The target is a PEGA domain-containing protein from Puniceicoccales.

Target sequence: MHTPRILVASLALAASITFSGCELFEEGFEQPVTIYSFPTGADVTINGESYGKTPATVELGRLKAHQITLEKTGYKTMNESVMPTRNDAGESLVRFGVMEDTGLYYDLSPRPIKAQLVTEVLPNSRGPDAYSEMAAIITEVDARRESGQIGPVEHKYIVDQIVGFYAN

Starting minibinder: SEEEDERDKDTVTEFFYKMMRMLKEGTLDEEKLERLMKEYVEKAPFKKYKKLIRFLYREALKLIRRRKREREQ

The predicted pose of the binder on its target:
Amino acid sequence: MHTPRILVASLALAASITFSGCELFEEGFEQPVTIYSFPTGADVTINGESYGKTPATVELGRLKAHQITLEKTGYKTMNESVMPTRNDAGESLVRFGVMEDTGLYYDLSPRPIKAQLVTEVLPNSRGPDAYSEMAAIITEVDARRESGQIGPVEHKYIVDQIVGFYAN
Amino acid sequence: SEEEDERDKDTVTEFFYKMMRMLKEGTLDEEKLERLMKEYVEKAPFKKYKKLIRFLYREALKLIRRRKREREQ
């Protein structure tokens, strides 16, 4: 280590690290988290802040849980979370406080996020008149396809969810 | 498997659309409905989808019988 010059440089660096590094230590070193959804193009909100549309890759600190909200027209709002999880280094190596404090012993999990959005047309539970419910719901979804709001792939995805819901 | 489940969902979907079309056109009677249900139950090997097809059959049957009673009034 350099003698007096390093000490002076260390003070200036420490002040800079302390000022701008406080937030880094709170959340730790970042890692990319990719968020997929089907259908694609869901609006991503993480801890209350917007991050654009899926698929999205966002840098997130490893020491904090992150709450992820996915929103898309025609679909129920979906909430996901990623949590710090000890990685192989954190499980099998002698621990040093700097590595623990910076989050290097942790990975966020799950990674990536793969969300299957649920159509908004499904009720919370089956009603007693399943035929009439199902007919009304499928008629609405067919109208969305005919109007061009959804394409044939998305239409099949929604109809499959409807059939699966009423089969249970 | 997921492929078999998806195929069974397609089978239910086909049954449901066909039944809806025939009901709308007034071409579905009890005998045609029973034949349609039996045909599609055979196509759907998973028990839960067979049960759904039979359930939809019973509900459509109620509608056909109600329309028949109303016409006889």
């Amino acid at each position: 280590m350099h003698t007096p010059r390093i000490l002076v440089a260390s003070l200036a660096l420490a002040a800079s690290i302390t000022f701008s590094g406080c937030e880094l230590f709170e959340e730790g070193f970042e890692q990319p988290v990719t968020i997929y959804s089907f259908p694609t193009g869901a609006d991503v909100t993480i801890n209350g802040e917007s991050y654009g549309k899926t698929p999205a890759t966002v840098e997130l600190g490893r020491l904090k849980a992150h709450q992820i909200t996915l929103e898309k027209t025609g679909y129920k709002t979906m909430n996901e979370s990623v949590m710090p999880t000890r990685n192989d280094a954190g499980e099998s190596l002698v621990r040093f406080g700097v590595m623990e404090d910076t989050g290097l012993y942790y990975d966020l999990s799950p990674r990536p996020i793969k969300a299957q959005l649920v159509t908004e047309v499904l009720p919370n539970s089956r009603g007693p008149d399943a035929y009439s419910e199902m007919a009304a719901i499928i008629t609405e979804v067919d109208a969305r396809r005919e109007s061009g709001q959804i394409g044939p792939v998305e239409h099949k995805y929604i109809v499959d969810q409807i059939v699966g819901f009423y089969a249970n | 498997s997921e492929e078999e489940d998806e195929r069974d969902k397609d089978t239910v979907t086909e049954f449901f659309y066909k039944m809806m079309r025939m009901l709308k056109e007034g071409t579905l009677d009890e005998e045609k409905l029973e034949r349609l249900m039996k045909e599609y139950v055979e196509k759907a090997p998973f028990k839960k989808y067979k049960k759904l097809i039979r359930f939809l059959y019973r509900e459509a049957l109620k509608l056909i019988r109600r329309r028949k009673r109303e016409r006889e009034q």

Every structure and change in binding here is predicted, not measured.

In the binder's first helix, E6 grazes target K156 and M19 rests against target Y131. True or false: does E6Q+M19V strengthen binding? True, predicted binding improves, and this variant becomes the current lead. Q6 hydrogen-bonds to target D160, while V19 stays on Y131. Binder E59 gains a hydrogen bond to the backbone of target A130, and binder L56 leaves target M134. Removing a negative charge near D160 may help, but neither mutation is tested alone.

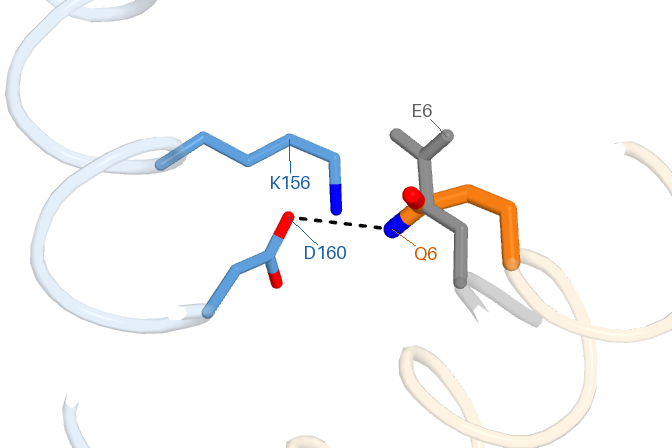
E6Q beside target K156 and D160, with the old side chain gray, the new one orange and target residues blue. Only one of the repeated predictions is pictured each time, with dashes for its possible hydrogen bonds; the text goes by what most predictions agree on, which may be fewer bonds.

K62, in the binder's third helix, only brushes target P128. How should K62R rank against the current lead? Far below it in predicted binding. The variant has no reliable bound position, a loss that so faint a contact does not explain.

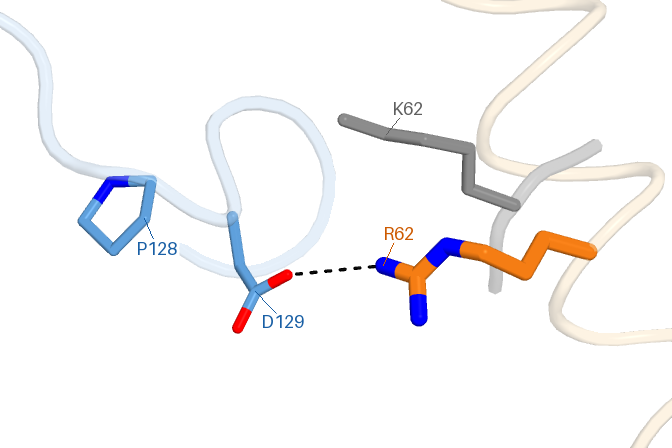
K62R with target P128 and D129.

Binder V12, in the first helix, sits against target V163. Is V12D better, worse or a tie? Much worse, by prediction, and its placement on the target is uncertain. Pressing a charged carboxylate against a nonpolar valine is probably costly.

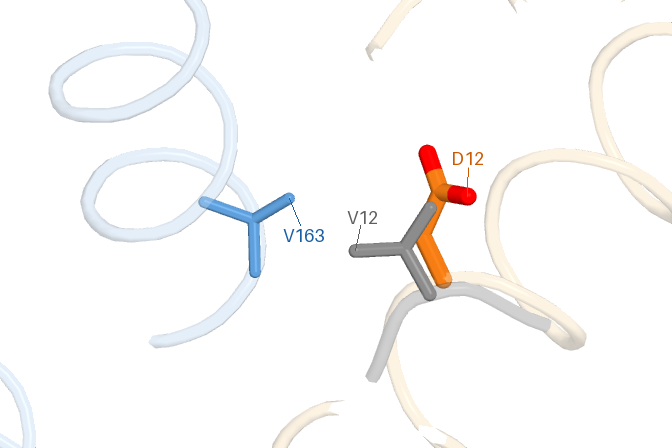
V12D and target V163, with the variant laid onto the earlier pose.

If you tried V12L at that same contact with target V163, what would you anticipate? A steep decline in predicted binding, again without a dependable pose. Leucine is nonpolar but longer, so the two trials together suggest that this spot needs valine's compact shape as well as its hydrophobicity.

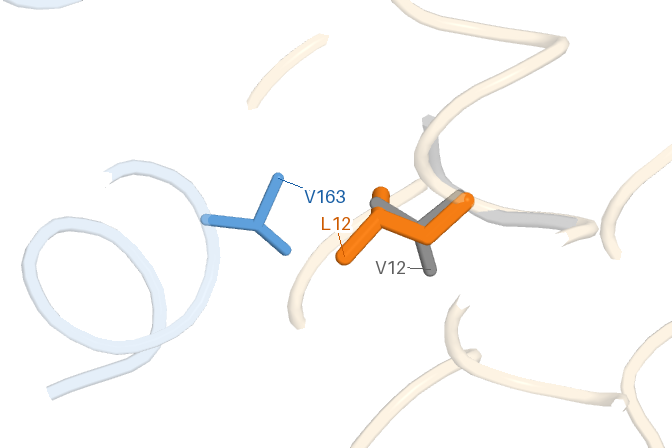
V12L and target V163, with the variant laid onto the earlier pose.

Binder M20, in the first helix, lies against target A135 and has a backbone hydrogen bond with target Y131. Does M20W make a better or a worse binder? A far worse one is predicted, with no convincing complex. The rigid indole may not fit where flexible methionine does.

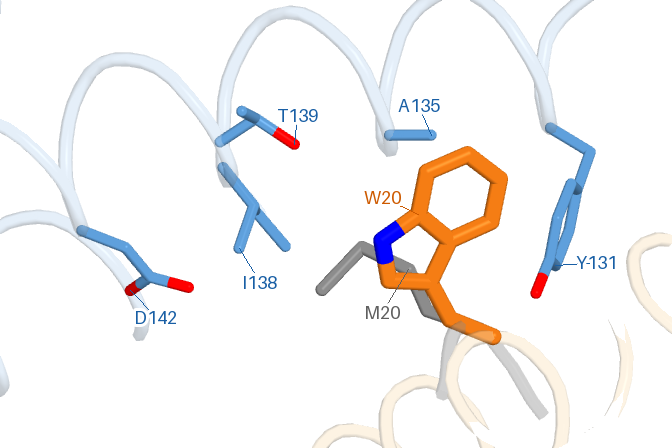
M20W among target Y131, A135, I138, T139 and D142.

K9, in the binder's first helix, leans on target D160. True or false: does K9R strengthen binding? False; predicted binding weakens. R9 hardly reaches D160, and binder E59 now lies near the like-charged target D129. Since the positive charge is kept, arginine's broader tip may be the difficulty.

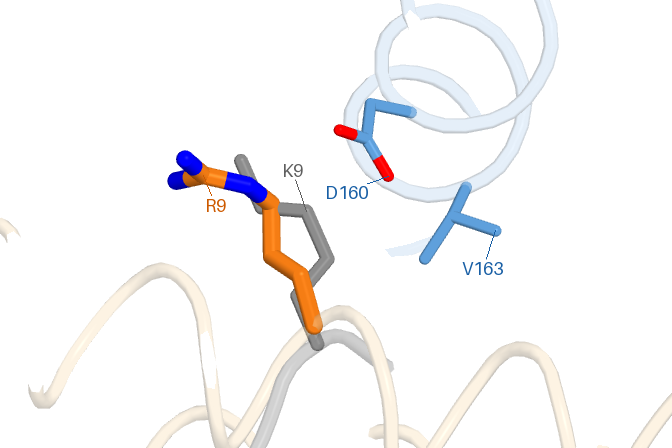
K9R with target D160 and V163.

In the binder's first helix, Q6 hydrogen-bonds to target D160, while Y17 touches target I138 and D142 and hydrogen-bonds to the latter. Where should Q6Y+Y17N rank against the current lead? Far below it in the prediction, with no trustworthy pose. Asparagine is probably too short to replace tyrosine, though either mutation could be responsible.

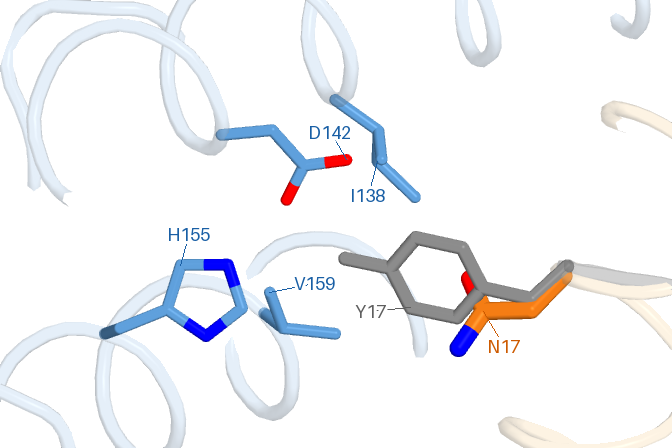
Y17N laid onto the earlier pose, with target I138, D142, H155 and V159.

Binder F55, in the third helix, presses on target A130. Would you tag F55A as better, worse or a tie? Much better in predicted binding, and it becomes the current lead. A55 has no lasting target contact, but binder Y49 gains target V163 and A167, and binder L52 gains target Y166. Binder M20 loses its hydrogen bond to target Y131, and binder E59 loses its hydrogen bond and packing with A130. Removing the bulky ring plausibly lets the third helix settle into a fit that outweighs those losses.

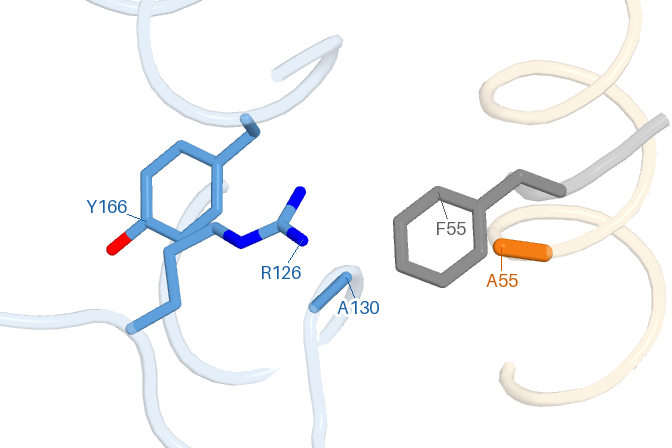
F55A with target R126, A130 and Y166.

Binder M20 now only skims target Y131 and T139. What would you expect from M20L? A decline in computed binding. L20 just reaches Y131, and binder L56 loses target A130. With tryptophan also disfavored, this position may need methionine's slim, unbranched chain.

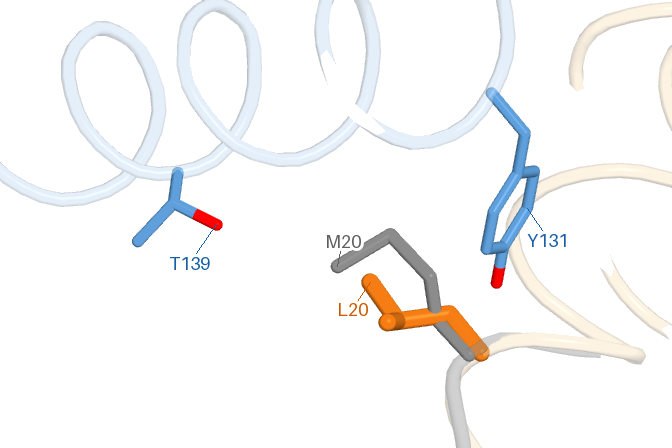
M20L with target Y131 and T139.

A60, in the binder's third helix, makes slight contact with target Y131. Does A60F give a better or a worse binder? Neither; predicted binding stays comparable, and the current lead is kept. F60 finds no steady partner. Binder L52 picks up target Y131 and M134 as binder F16 loses them, and binder A55 gains Y131 as binder V19 loses it. These exchanges may roughly cancel.

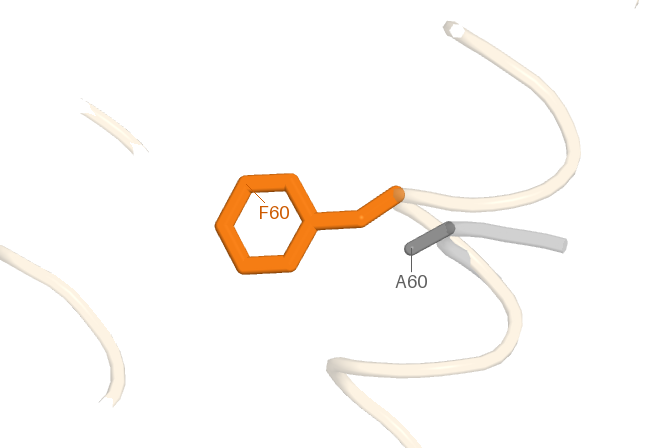
A60F, with no target residue close enough to be drawn.

Binder F16, in the first helix, nestles among target Y131, M134, A135 and I138. True or false: does F16Q strengthen binding? False; modelled binding is much weaker. The binder shifts, and Q16 meets target T102 instead. A polar amide is probably a poor match for the largely hydrophobic patch that the ring covers.

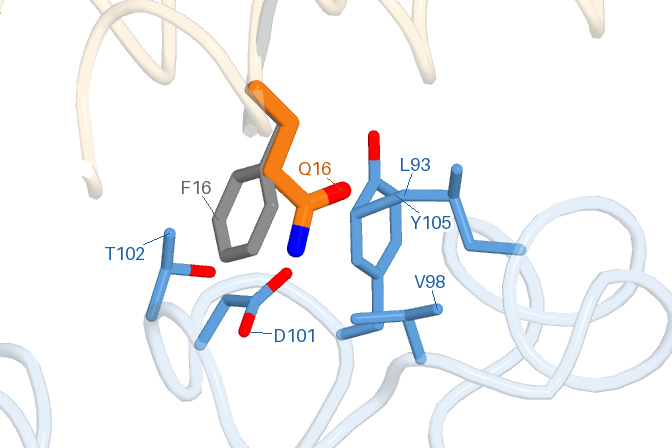
F16Q with target L93, V98, D101, T102 and Y105, the old binder laid onto the new pose.

Binder E59, in the third helix, touches target Y131 and D129, despite sharing the aspartate's negative charge. How should E59I rank against the current lead? Below it in predicted binding. I59 keeps Y131, but binder V19 and L23 lose that ring, and binder F16 loses target M134. Any relief from charge repulsion seems to be outweighed by poorer packing along the first helix.

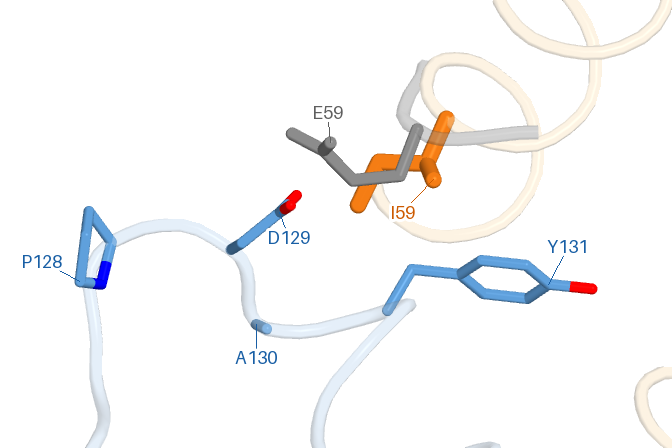
E59I with target P128, D129, A130 and Y131.

L52, in the binder's third helix, fits against target Y166 and A167. Is L52Y better, worse or a tie? Far worse, by prediction, and the binder cannot be placed with confidence. A larger ring with a polar tip may crowd this close nonpolar contact.

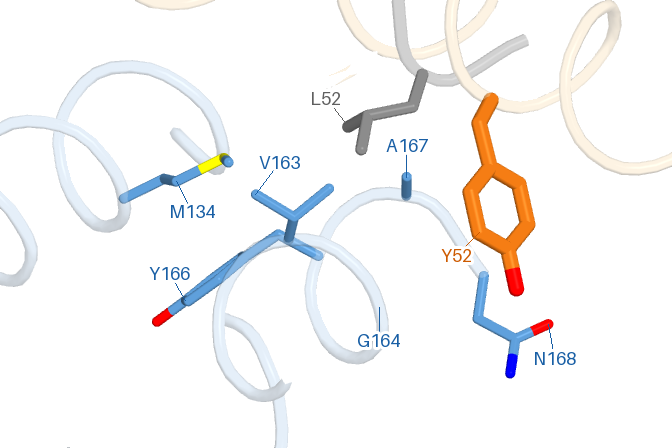
L52Y among target M134, V163, G164, Y166, A167 and N168.

The current lead still has F16 against target Y131, M134, A135 and I138. If you tried F16I, what would you anticipate? An improvement in predicted binding, making this variant the current lead. I16 keeps Y131, M134 and I138, while binder M20 gains Y131 and I138 and binder L52 gains M134. Unlike glutamine, isoleucine keeps the site hydrophobic, and being smaller than phenylalanine it probably lets its neighbors close in.

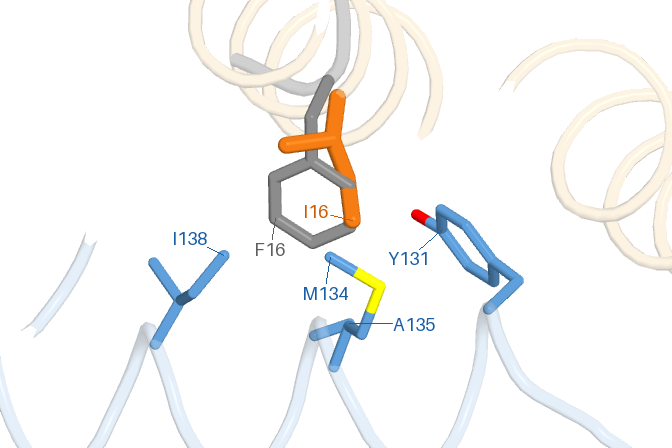
F16I with target Y131, M134, A135 and I138.

Binder L63, in the third helix, lightly touches target Y131. Can you judge whether L63F makes a better or a worse binder? A worse one, as computed. F63 holds no stable target contact. Binder K48 gains target A167, and binder L52 and A55 gain Y131, but binder I16 and V19 lose Y131, and I16 also loses target M134. The added bulk may shift packing toward the third helix at the expense of the first.

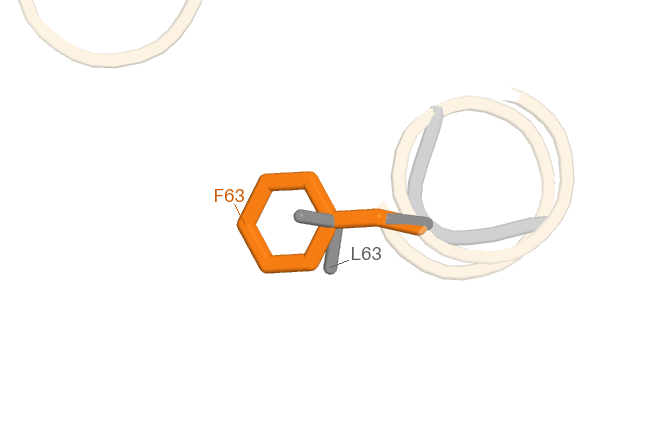
L63F, the old binder laid onto the new pose, with no target residue near enough to draw.

Binder Y17 lies against target I138 and D142 and now hydrogen-bonds to both D142 and target H155. True or false: does Y17S strengthen binding? False; predicted binding falls sharply. S17 makes no consistent contact, although binder E59 gains target Y131. Serine also has a hydroxyl, but presumably cannot carry it far enough to reach tyrosine's partners.

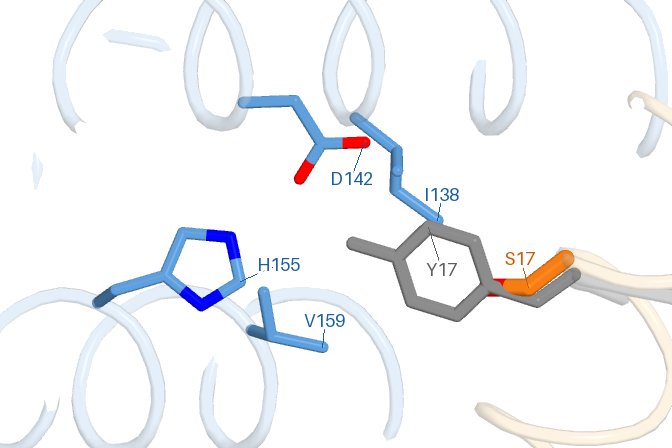
Y17S with target I138, D142, H155 and V159.

How should Y17A, replacing that same partner of target I138, D142 and H155, rank against the current lead? Far below it in predicted binding. A17 has no steady hold on the target. Binder K24 forms a salt bridge with target E146, and binder K48 and L52 gain packing, but binder K9 leaves target D160 and binder I16 leaves target Y131 and M134. As with serine, losing tyrosine's ring and hydrogen bonds is the likely cause.

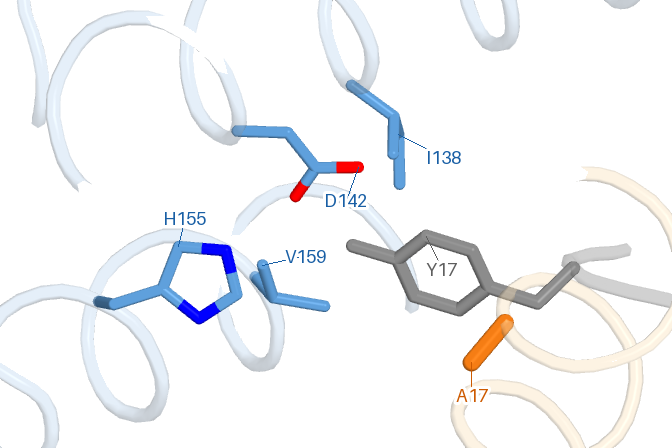
Y17A with target I138, D142, H155 and V159.

Binder I16 contacts target Y131, M134 and I138. Would you tag I16W as better, worse or a tie? Worse, by prediction. W16 sits against target A135 and I138 and hydrogen-bonds to target T139. Y131 trades binder V19 and M20 for L52, A55 and E59, while binder K9 loses target D160. The large ring probably disrupts the close fit that isoleucine allows, at a cost the new hydrogen bond does not repay.

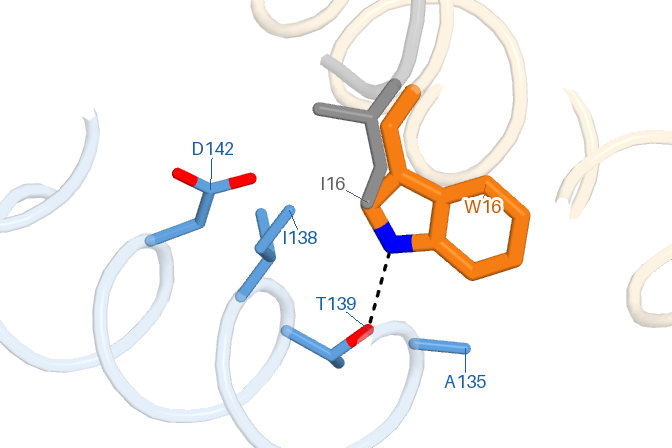
I16W with target A135, I138, T139 and D142, the old binder laid onto the new pose.

The best design overall carries E6Q+F16I+M19V+F55A. It is predicted to bind far better than the start, with a confidently modelled interface.

Final sequence: SEEEDQRDKDTVTEFIYKVMRMLKEGTLDEEKLERLMKEYVEKAPFKKYKKLIRALYREALKLIRRRKREREQ

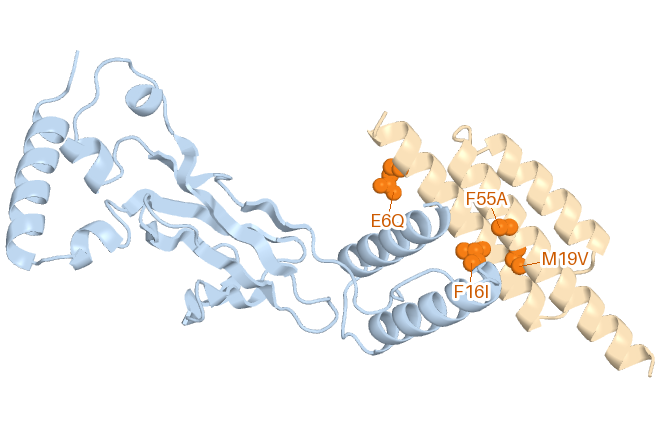
The final complex, with the target pale blue, the binder pale orange and side chains that differ from the start as orange spheres.

For this target, the predictions favor closely fitted, moderately sized nonpolar side chains on the binder's first and third helices. In the first, that means isoleucine at 16 against target Y131, M134 and I138, flexible methionine at 20 beside it, and valine at 12 against target V163. In the third, it means leucine at 52 against target M134, Y166 and A167, supported by binder Y49 and L56, with a small residue at 55.

The predictions also favor tyrosine at binder position 17, long enough to hydrogen-bond to target D142 and H155. Lysine is preferred to arginine at 9, and glutamate to isoleucine at 59, while binder Q6 and V19 are supported only as a pair. They argue against polar or charged replacements at 12 and 16, short side chains at 17, arginine at 62, and added bulk at 12, 16, 20, 52 or 63.